User: How can a nanobody hold a surface where oily side chains and polar strand backbone lie among charges of both signs? The target is the FeS cluster biogenesis domain-containing protein from Priestia koreensis.

Target sequence: MMKVTERAANYVQALHQELGEEGFLRIRIKSECCNQYQYSFSLALSPQDGDVTEEISGITVLVNQADWRYMKDIKVDVVDGEFIVHNPHPLLSL

Starting nanobody: QVQLQESGGGLVQAGGSLRLSCAASGRTHNIILMGWFRQAPGKEREFVAAISRSGSYTKYVDSVKGRFTISRDNSKNTVYLEMNSLKPEDTAVYYCGAAGELPLGWIGLEDFEYWGQGTQVTVSS

Expert: It has to bury the oily parts while replacing the water that polar groups give up. All structures and binding effects here are predictions, with nothing made or measured. Numbering runs sequentially along each chain, without an antibody scheme.

At the start, the nanobody's CDR3 lies along the target strand containing Phe41 to Ala44, CDR2 meets the helix end around Glu18 and Leu19, and CDR1 touches Leu45. Each variant alters the nanobody and is compared with the running best, initially this design.

User: What does Y57W/E101Y do, in CDR2 and CDR3?

Expert: Predicted affinity is lower. The binder's Glu101 forms salt bridges with target Arg26 and Arg28 and a hydrogen bond to Ser42, whereas tyrosine only rests against Ser42 and Ala44. Trp57 touches target Leu19 just as Tyr57 does, so the lost charge pairing is the likelier cause.

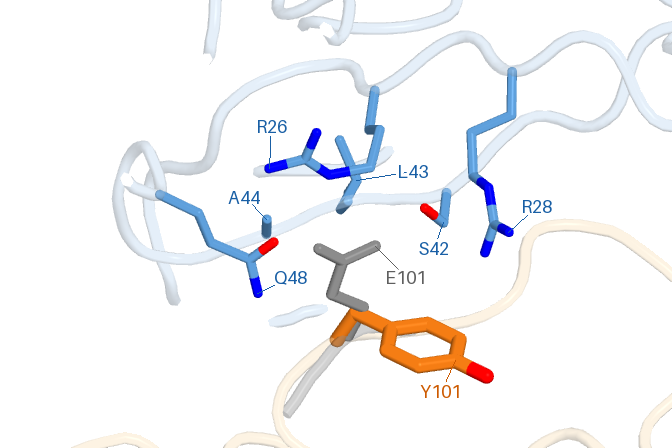
E101Y near target Arg26, Arg28 and Ser42, with the old side chain gray, the new one orange and target residues blue. Here and below, any dashes link polar atoms that lie close in one sampled model; the description keeps to bonds found in a majority of the models.

User: And E101D/P103I, both in CDR3?

Expert: The modelled interaction is about as strong as before. Aspartate is shorter but still reaches target Arg26, Arg28 and Ser42, suggesting that the carboxylate matters more than its length. Position 103 only grazes the target with either residue, and binder Asp111 gains a salt bridge to target Lys30. The starting design stays the running best.

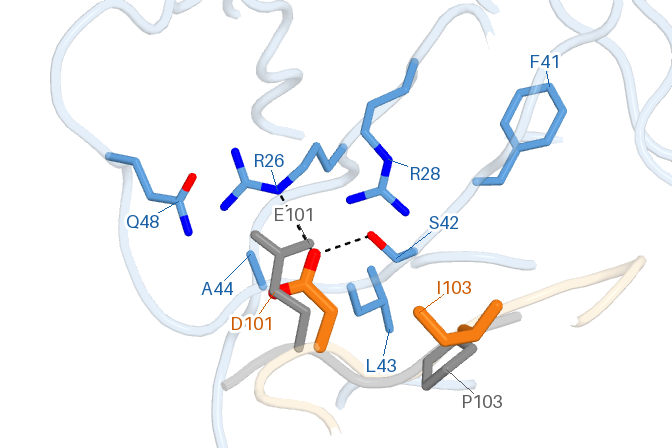
E101D/P103I beside target Arg26, Arg28, Phe41 and Ser42.

User: How about the CDR3 leucines, with L102Y/L104V?

Expert: Predicted affinity hardly changes, and neither is kept. Tyr102 preserves the packing on target Leu19 and Leu43. The smaller Val104 loses Leu43 but still meets Leu15, Phe41, Ser42 and Phe83. Backbone hydrogen bonds from 102 to target Leu43 and from 104 to Phe41 survive, which may explain the tolerance.

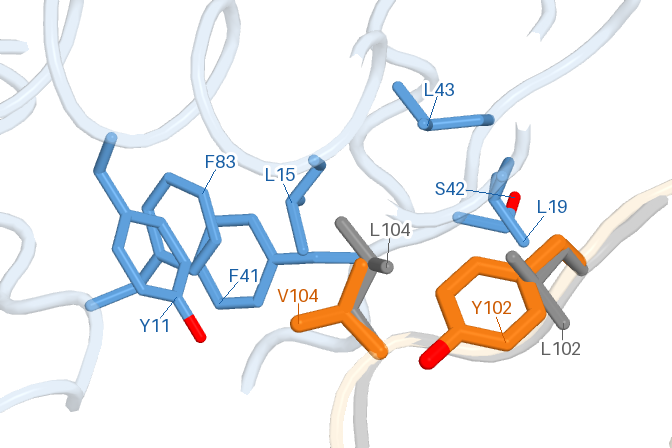
L102Y/L104V among target Leu15, Leu19, Phe41, Leu43 and Phe83.

User: What happens with E101V/L104E?

Expert: The modelled interaction gets far weaker, and no reliable pose emerges, so new contacts cannot be read. Valine cannot pair with the target's arginines, and glutamate would bring a charge into the oily patch that binder Leu104 occupies. Either could be costly.

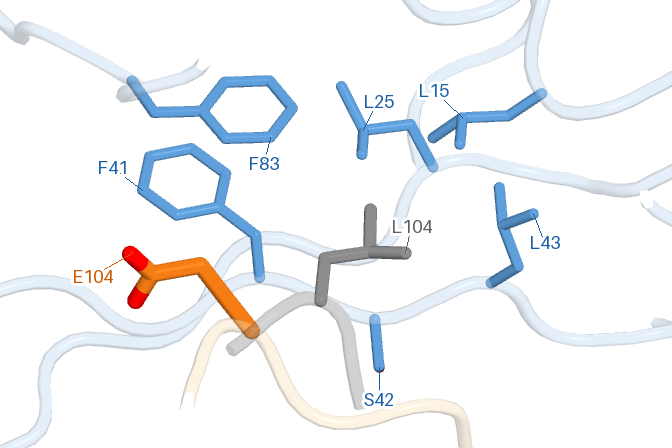
L104E laid onto the earlier design's pose, near target Leu15, Phe41 and Phe83.

User: What about L102I/P103Q?

Expert: This pair lowers predicted affinity. Ile102 keeps the backbone bond to target Leu43 but loses the packing on Leu19 and Leu43, perhaps because branching next to the backbone directs its bulk differently. Gln103 remains peripheral. Binder Ile32 picks up contact with target Glu21, apparently without compensating.

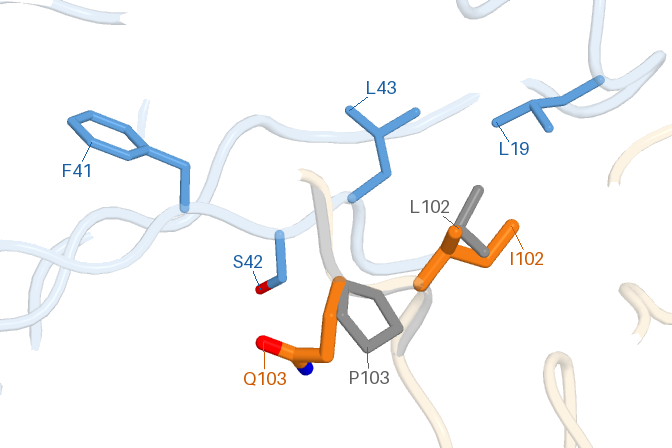
L102I/P103Q with target Leu19, Phe41, Ser42 and Leu43.

User: How does R53N/E101T fare, in CDR2 and CDR3?

Expert: The modelled interaction weakens. Binder Arg53 pairs with target Glu21, which asparagine scarcely reaches. Thr101 keeps only contact with Ala44, losing the bonds to Arg26, Arg28 and Ser42. Both substitutions remove charge pairing, so their shares cannot be separated.

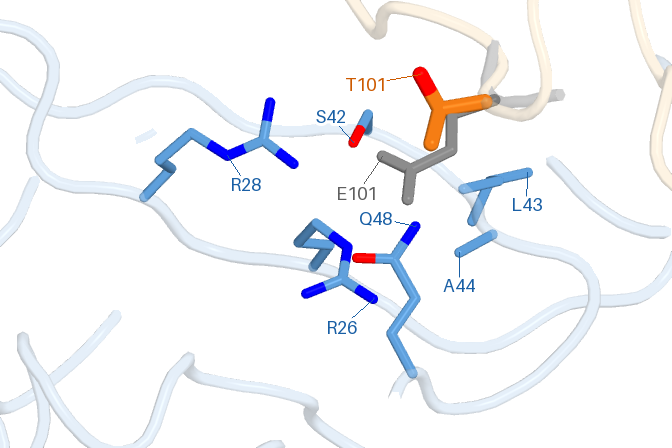
E101T near target Arg26, Arg28, Ser42 and Ala44.

User: And I31Y/E101F, in CDR1 and CDR3?

Expert: Predicted affinity is much lower. Phe101 lies against target Ser42 and Ala44 but offers the arginines no counter-charge. Position 31 has no lasting target contact before or after. The contacts do not explain why this drop exceeds that of the Tyr101 variant.

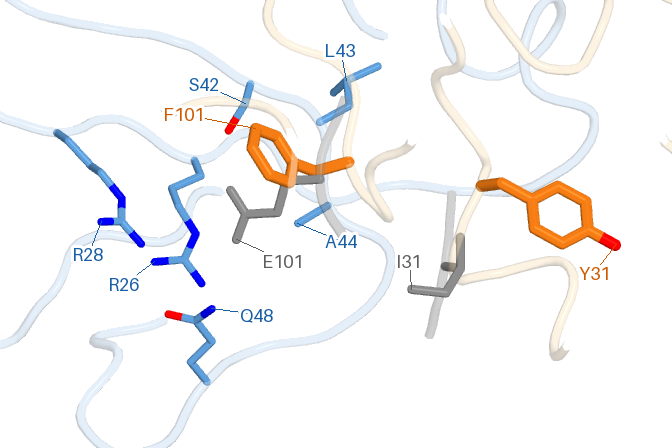
I31Y/E101F, with target Arg26, Arg28, Ser42 and Ala44 drawn.

User: What comes of N30A/S54F, in CDR1 and CDR2?

Expert: Predicted affinity holds roughly level. Binder Ser54 hydrogen-bonds to the backbone of target Leu19, and phenylalanine trades this for packing on Glu21, possibly an even exchange. Position 30 just brushes target Leu45 either way. The running best is unchanged.

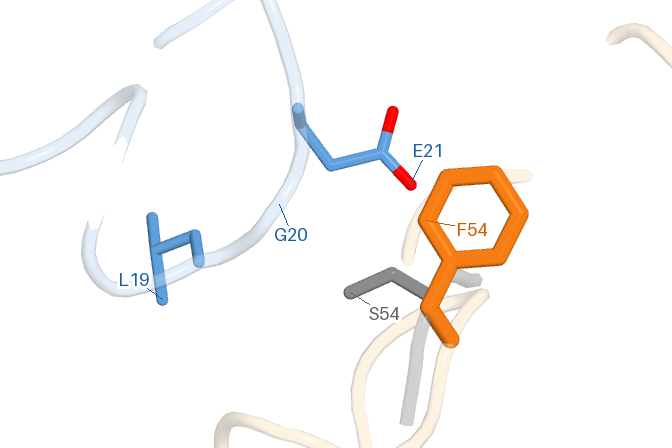
S54F beside target Leu19, Gly20 and Glu21.

User: And I32L/P103I, in CDR1 and CDR3?

Expert: Predicted affinity is higher, and this becomes the running best. Leu32 sits against target Leu45 as isoleucine does, and Ile103, like proline, only skims Phe41 and Ser42, so these contacts do not explain the gain. P103I also appears in a neutral variant, but alongside E101D, so neither substitution can take the credit.

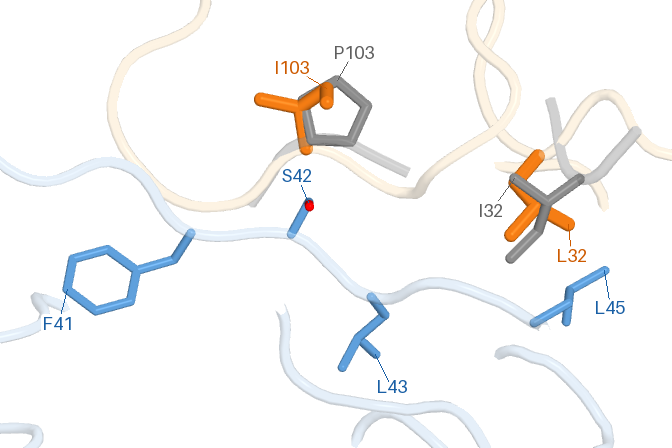
I32L/P103I near target Phe41, Ser42, Leu43 and Leu45.

User: On that background, what does Y57S/L102F do?

Expert: It weakens the modelled interaction. Phe102 retains the backbone bond but loses the packing on target Leu19 and Leu43. Tyrosine keeps that packing, so ring size alone is not the explanation. Ser57 exchanges a marginal touch on target Leu15 for a hydrogen bond to Glu18, and binder Glu101 adds packing on Ser42. The loss at 102 plausibly outweighs both.

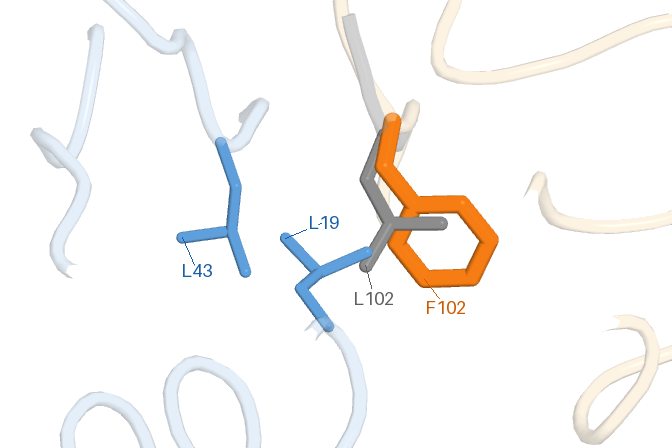
L102F beside target Leu19 and Leu43.

User: What about S56E/E110D, in CDR2 and CDR3?

Expert: Predicted affinity is essentially unchanged, and neither is adopted. In the running best, binder Ser56 hydrogen-bonds to target Glu18 and Glu110 pairs with Lys30. The variant puts a like charge near Glu18, and the shorter Asp110 loses its partner. Both look unfavorable, so these contacts may contribute little, perhaps because water screens them.

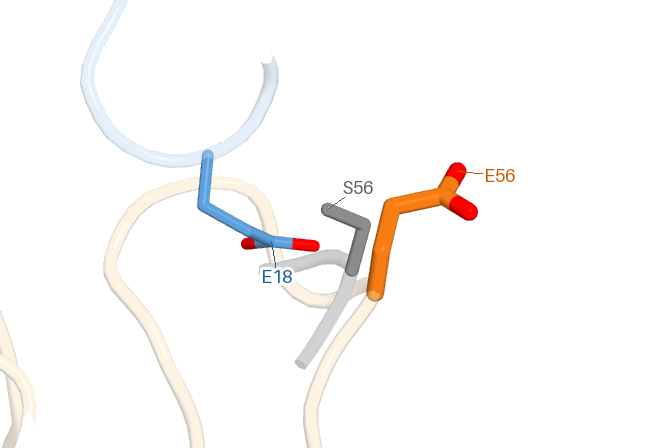
S56E next to target Glu18.

User: How does S54M/L104D turn out?

Expert: The modelled interaction gets much weaker, and the nanobody adopts a different pose. Asp104 gives up the oily patch and the backbone bond to target Phe41, contacting Gln38 and Tyr39 instead. Met54 rests on target Ala14 and Leu15, without serine's bond to the Glu18 backbone. Together with the Glu104 variant, this suggests a high price for burying an acid at 104, though neither is isolated.

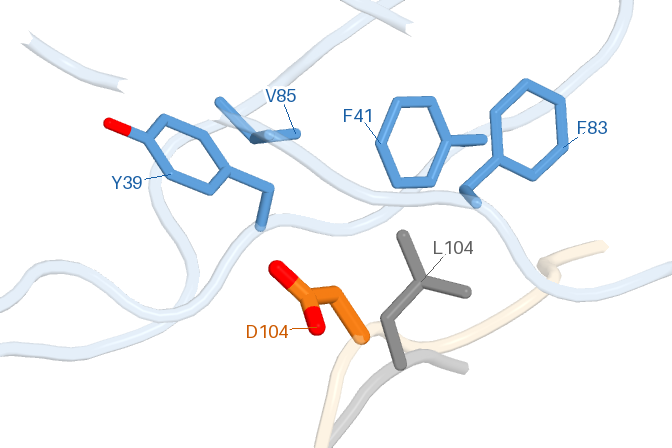
L104D with the old binder laid onto the new pose, near target Tyr39, Phe41, Phe83 and Val85.

User: And L32V/L104F?

Expert: Here predicted affinity falls. Phe104 keeps leucine's contacts and adds target Leu43, Val32 touches Leu19 as well as Leu45, and binder Ser54 gains packing on Glu18. The contacts therefore do not account for the loss. The ring may crowd the patch, or valine may fit less snugly.

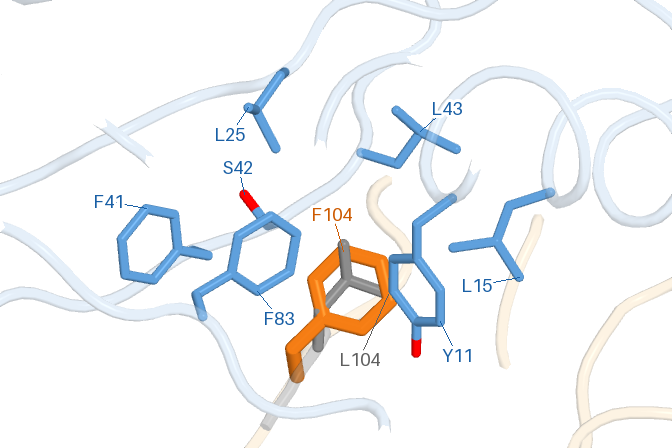
L104F among target Leu15, Leu25, Phe41, Leu43 and Phe83.

User: What is the effect of N30G/S56G?

Expert: The modelled interaction stays much the same, and so does the running best. Gly30 drops a faint contact with target Leu45, Gly56 loses the hydrogen bond to Glu18, and binder Asp111 gains a salt bridge to target Arg28. Again, the serine at 56 seems dispensable.

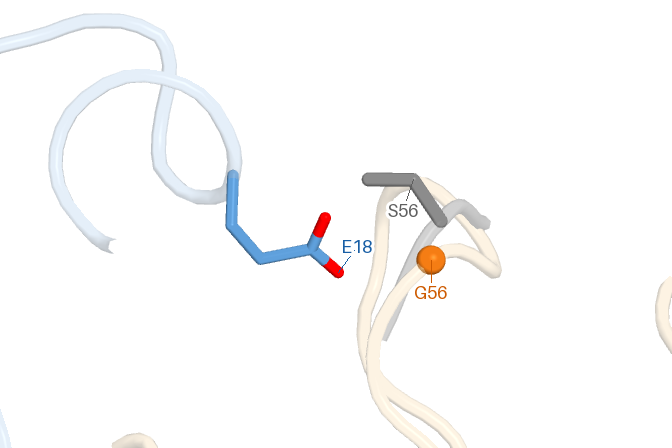
S56G beside target Glu18.

User: What about S52G/G105T, in CDR2 and CDR3?

Expert: The modelled interaction gets stronger, and both are carried forward. Binder Gly105 has no stable target contact, but threonine hydrogen-bonds to target Ser40 and the Phe41 backbone and also packs against Phe41. Its hydroxyl and methyl suit a strand that is both polar and oily. The backbone of binder Trp106 also gains a bond to target Lys30. Position 52 stays out of contact, so threonine is the likelier contributor, though glycine could reshape CDR2.

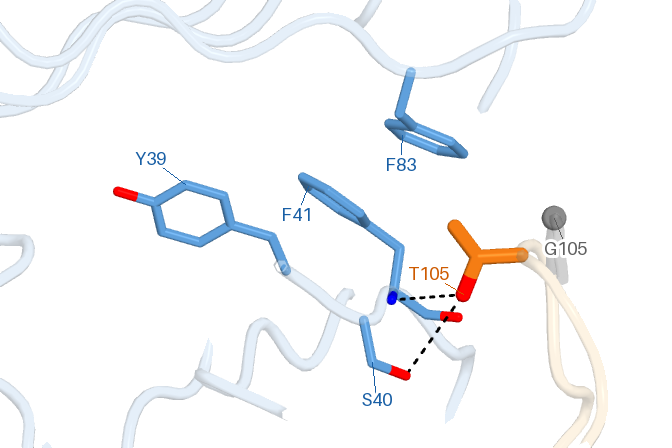
G105T against target Tyr39, Ser40, Phe41 and Phe83.

User: And R53K/S56G, both in CDR2?

Expert: There is no real shift in predicted affinity, and the pair is not kept. Lys53 loses the salt bridge to target Glu21 while its backbone bonds to Glu18, which position 56 only grazes before and after. Binder Ser54 loses its bond to the Glu18 backbone, and Glu110 its packing on target Lys30. The Glu21 bridge thus appears nonessential.

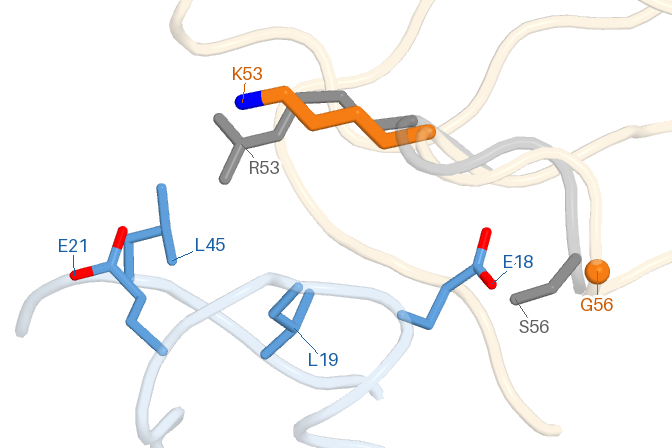
R53K/S56G near target Glu18, Leu19 and Glu21.

User: What does E101I/L102Y give?

Expert: Far lower predicted affinity, with no trustworthy pose. Isoleucine cannot supply glutamate's bonds to target Arg26, Arg28 and Ser42. Tyr102 is tolerated in an earlier variant, so suspicion falls mainly on position 101, although the background differs.

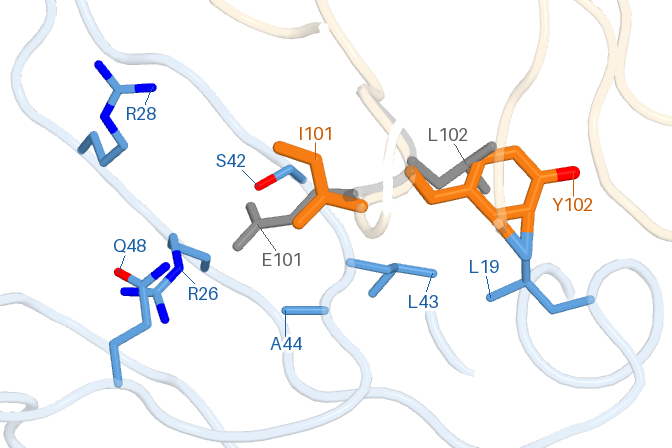
E101I/L102Y with target Leu19, Arg26, Arg28, Ser42 and Leu43.

User: And S54R/G108E, in CDR2 and CDR3?

Expert: Predicted affinity rises, making this the running best. Where serine bonds only to the backbone of target Glu18, Arg54 reaches the Gln17 backbone, packs on Glu18 and Gly20, and bonds to Glu18 through its own backbone. Arginine plausibly suits the exposed carbonyls at a helix end. Glu108 turns glycine's slight contact with target Lys30 into a salt bridge.

Elsewhere, binder Trp106 loses its bond to Lys30 and Glu110 its packing there, while Gly55 gains a bond to target Glu18, Leu104 packs on Leu43 and Trp106 on Tyr39. Either substitution could drive the gain.

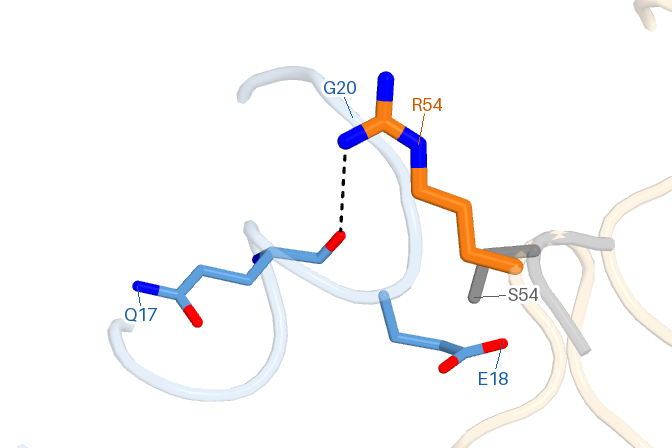
S54R beside target Gln17, Glu18 and Gly20.

User: Which design is best overall?

Expert: The one carrying I32L/S52G/S54R/P103I/G105T/G108E. Its predicted affinity is far higher than the starting design's, and its interface is modelled with confidence.

Final nanobody: QVQLQESGGGLVQAGGSLRLSCAASGRTHNILLMGWFRQAPGKEREFVAAIGRRGSYTKYVDSVKGRFTISRDNSKNTVYLEMNSLKPEDTAVYYCGAAGELILTWIELEDFEYWGQGTQVTVSS

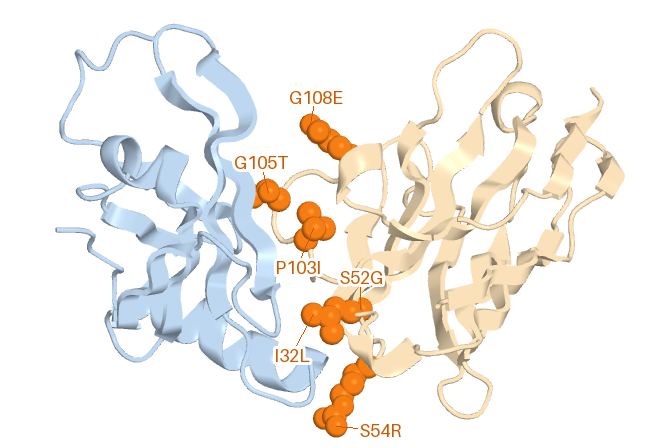
The whole final complex, with the target pale blue, the binder pale orange and side chains that differ from the start as orange spheres.

User: What does this target want from a binder?

Expert: The predictions favor a CDR3 that pairs with the backbone of target Phe41 and Leu43. It needs an acid at 101, glutamate or aspartate, facing Arg26, Arg28 and Ser42. They favor leucine at 102 over Leu19 and Leu43, with tyrosine tolerated, and a medium aliphatic residue at 104, leucine or valine, against Leu15, Phe41 and Phe83.

Around this core, the improved designs have Thr105 bonding to the strand, Glu108 facing target Lys30, Arg54 at the helix end and Leu32 on target Leu45, each introduced with a partner substitution. Binder positions 30 and 56 seem permissive.

Avoid uncharged residues at 101 and acids at 104, which accompany the largest predicted losses. Isoleucine or phenylalanine at 102 and phenylalanine at 104 also appear only in variants predicted to bind more weakly.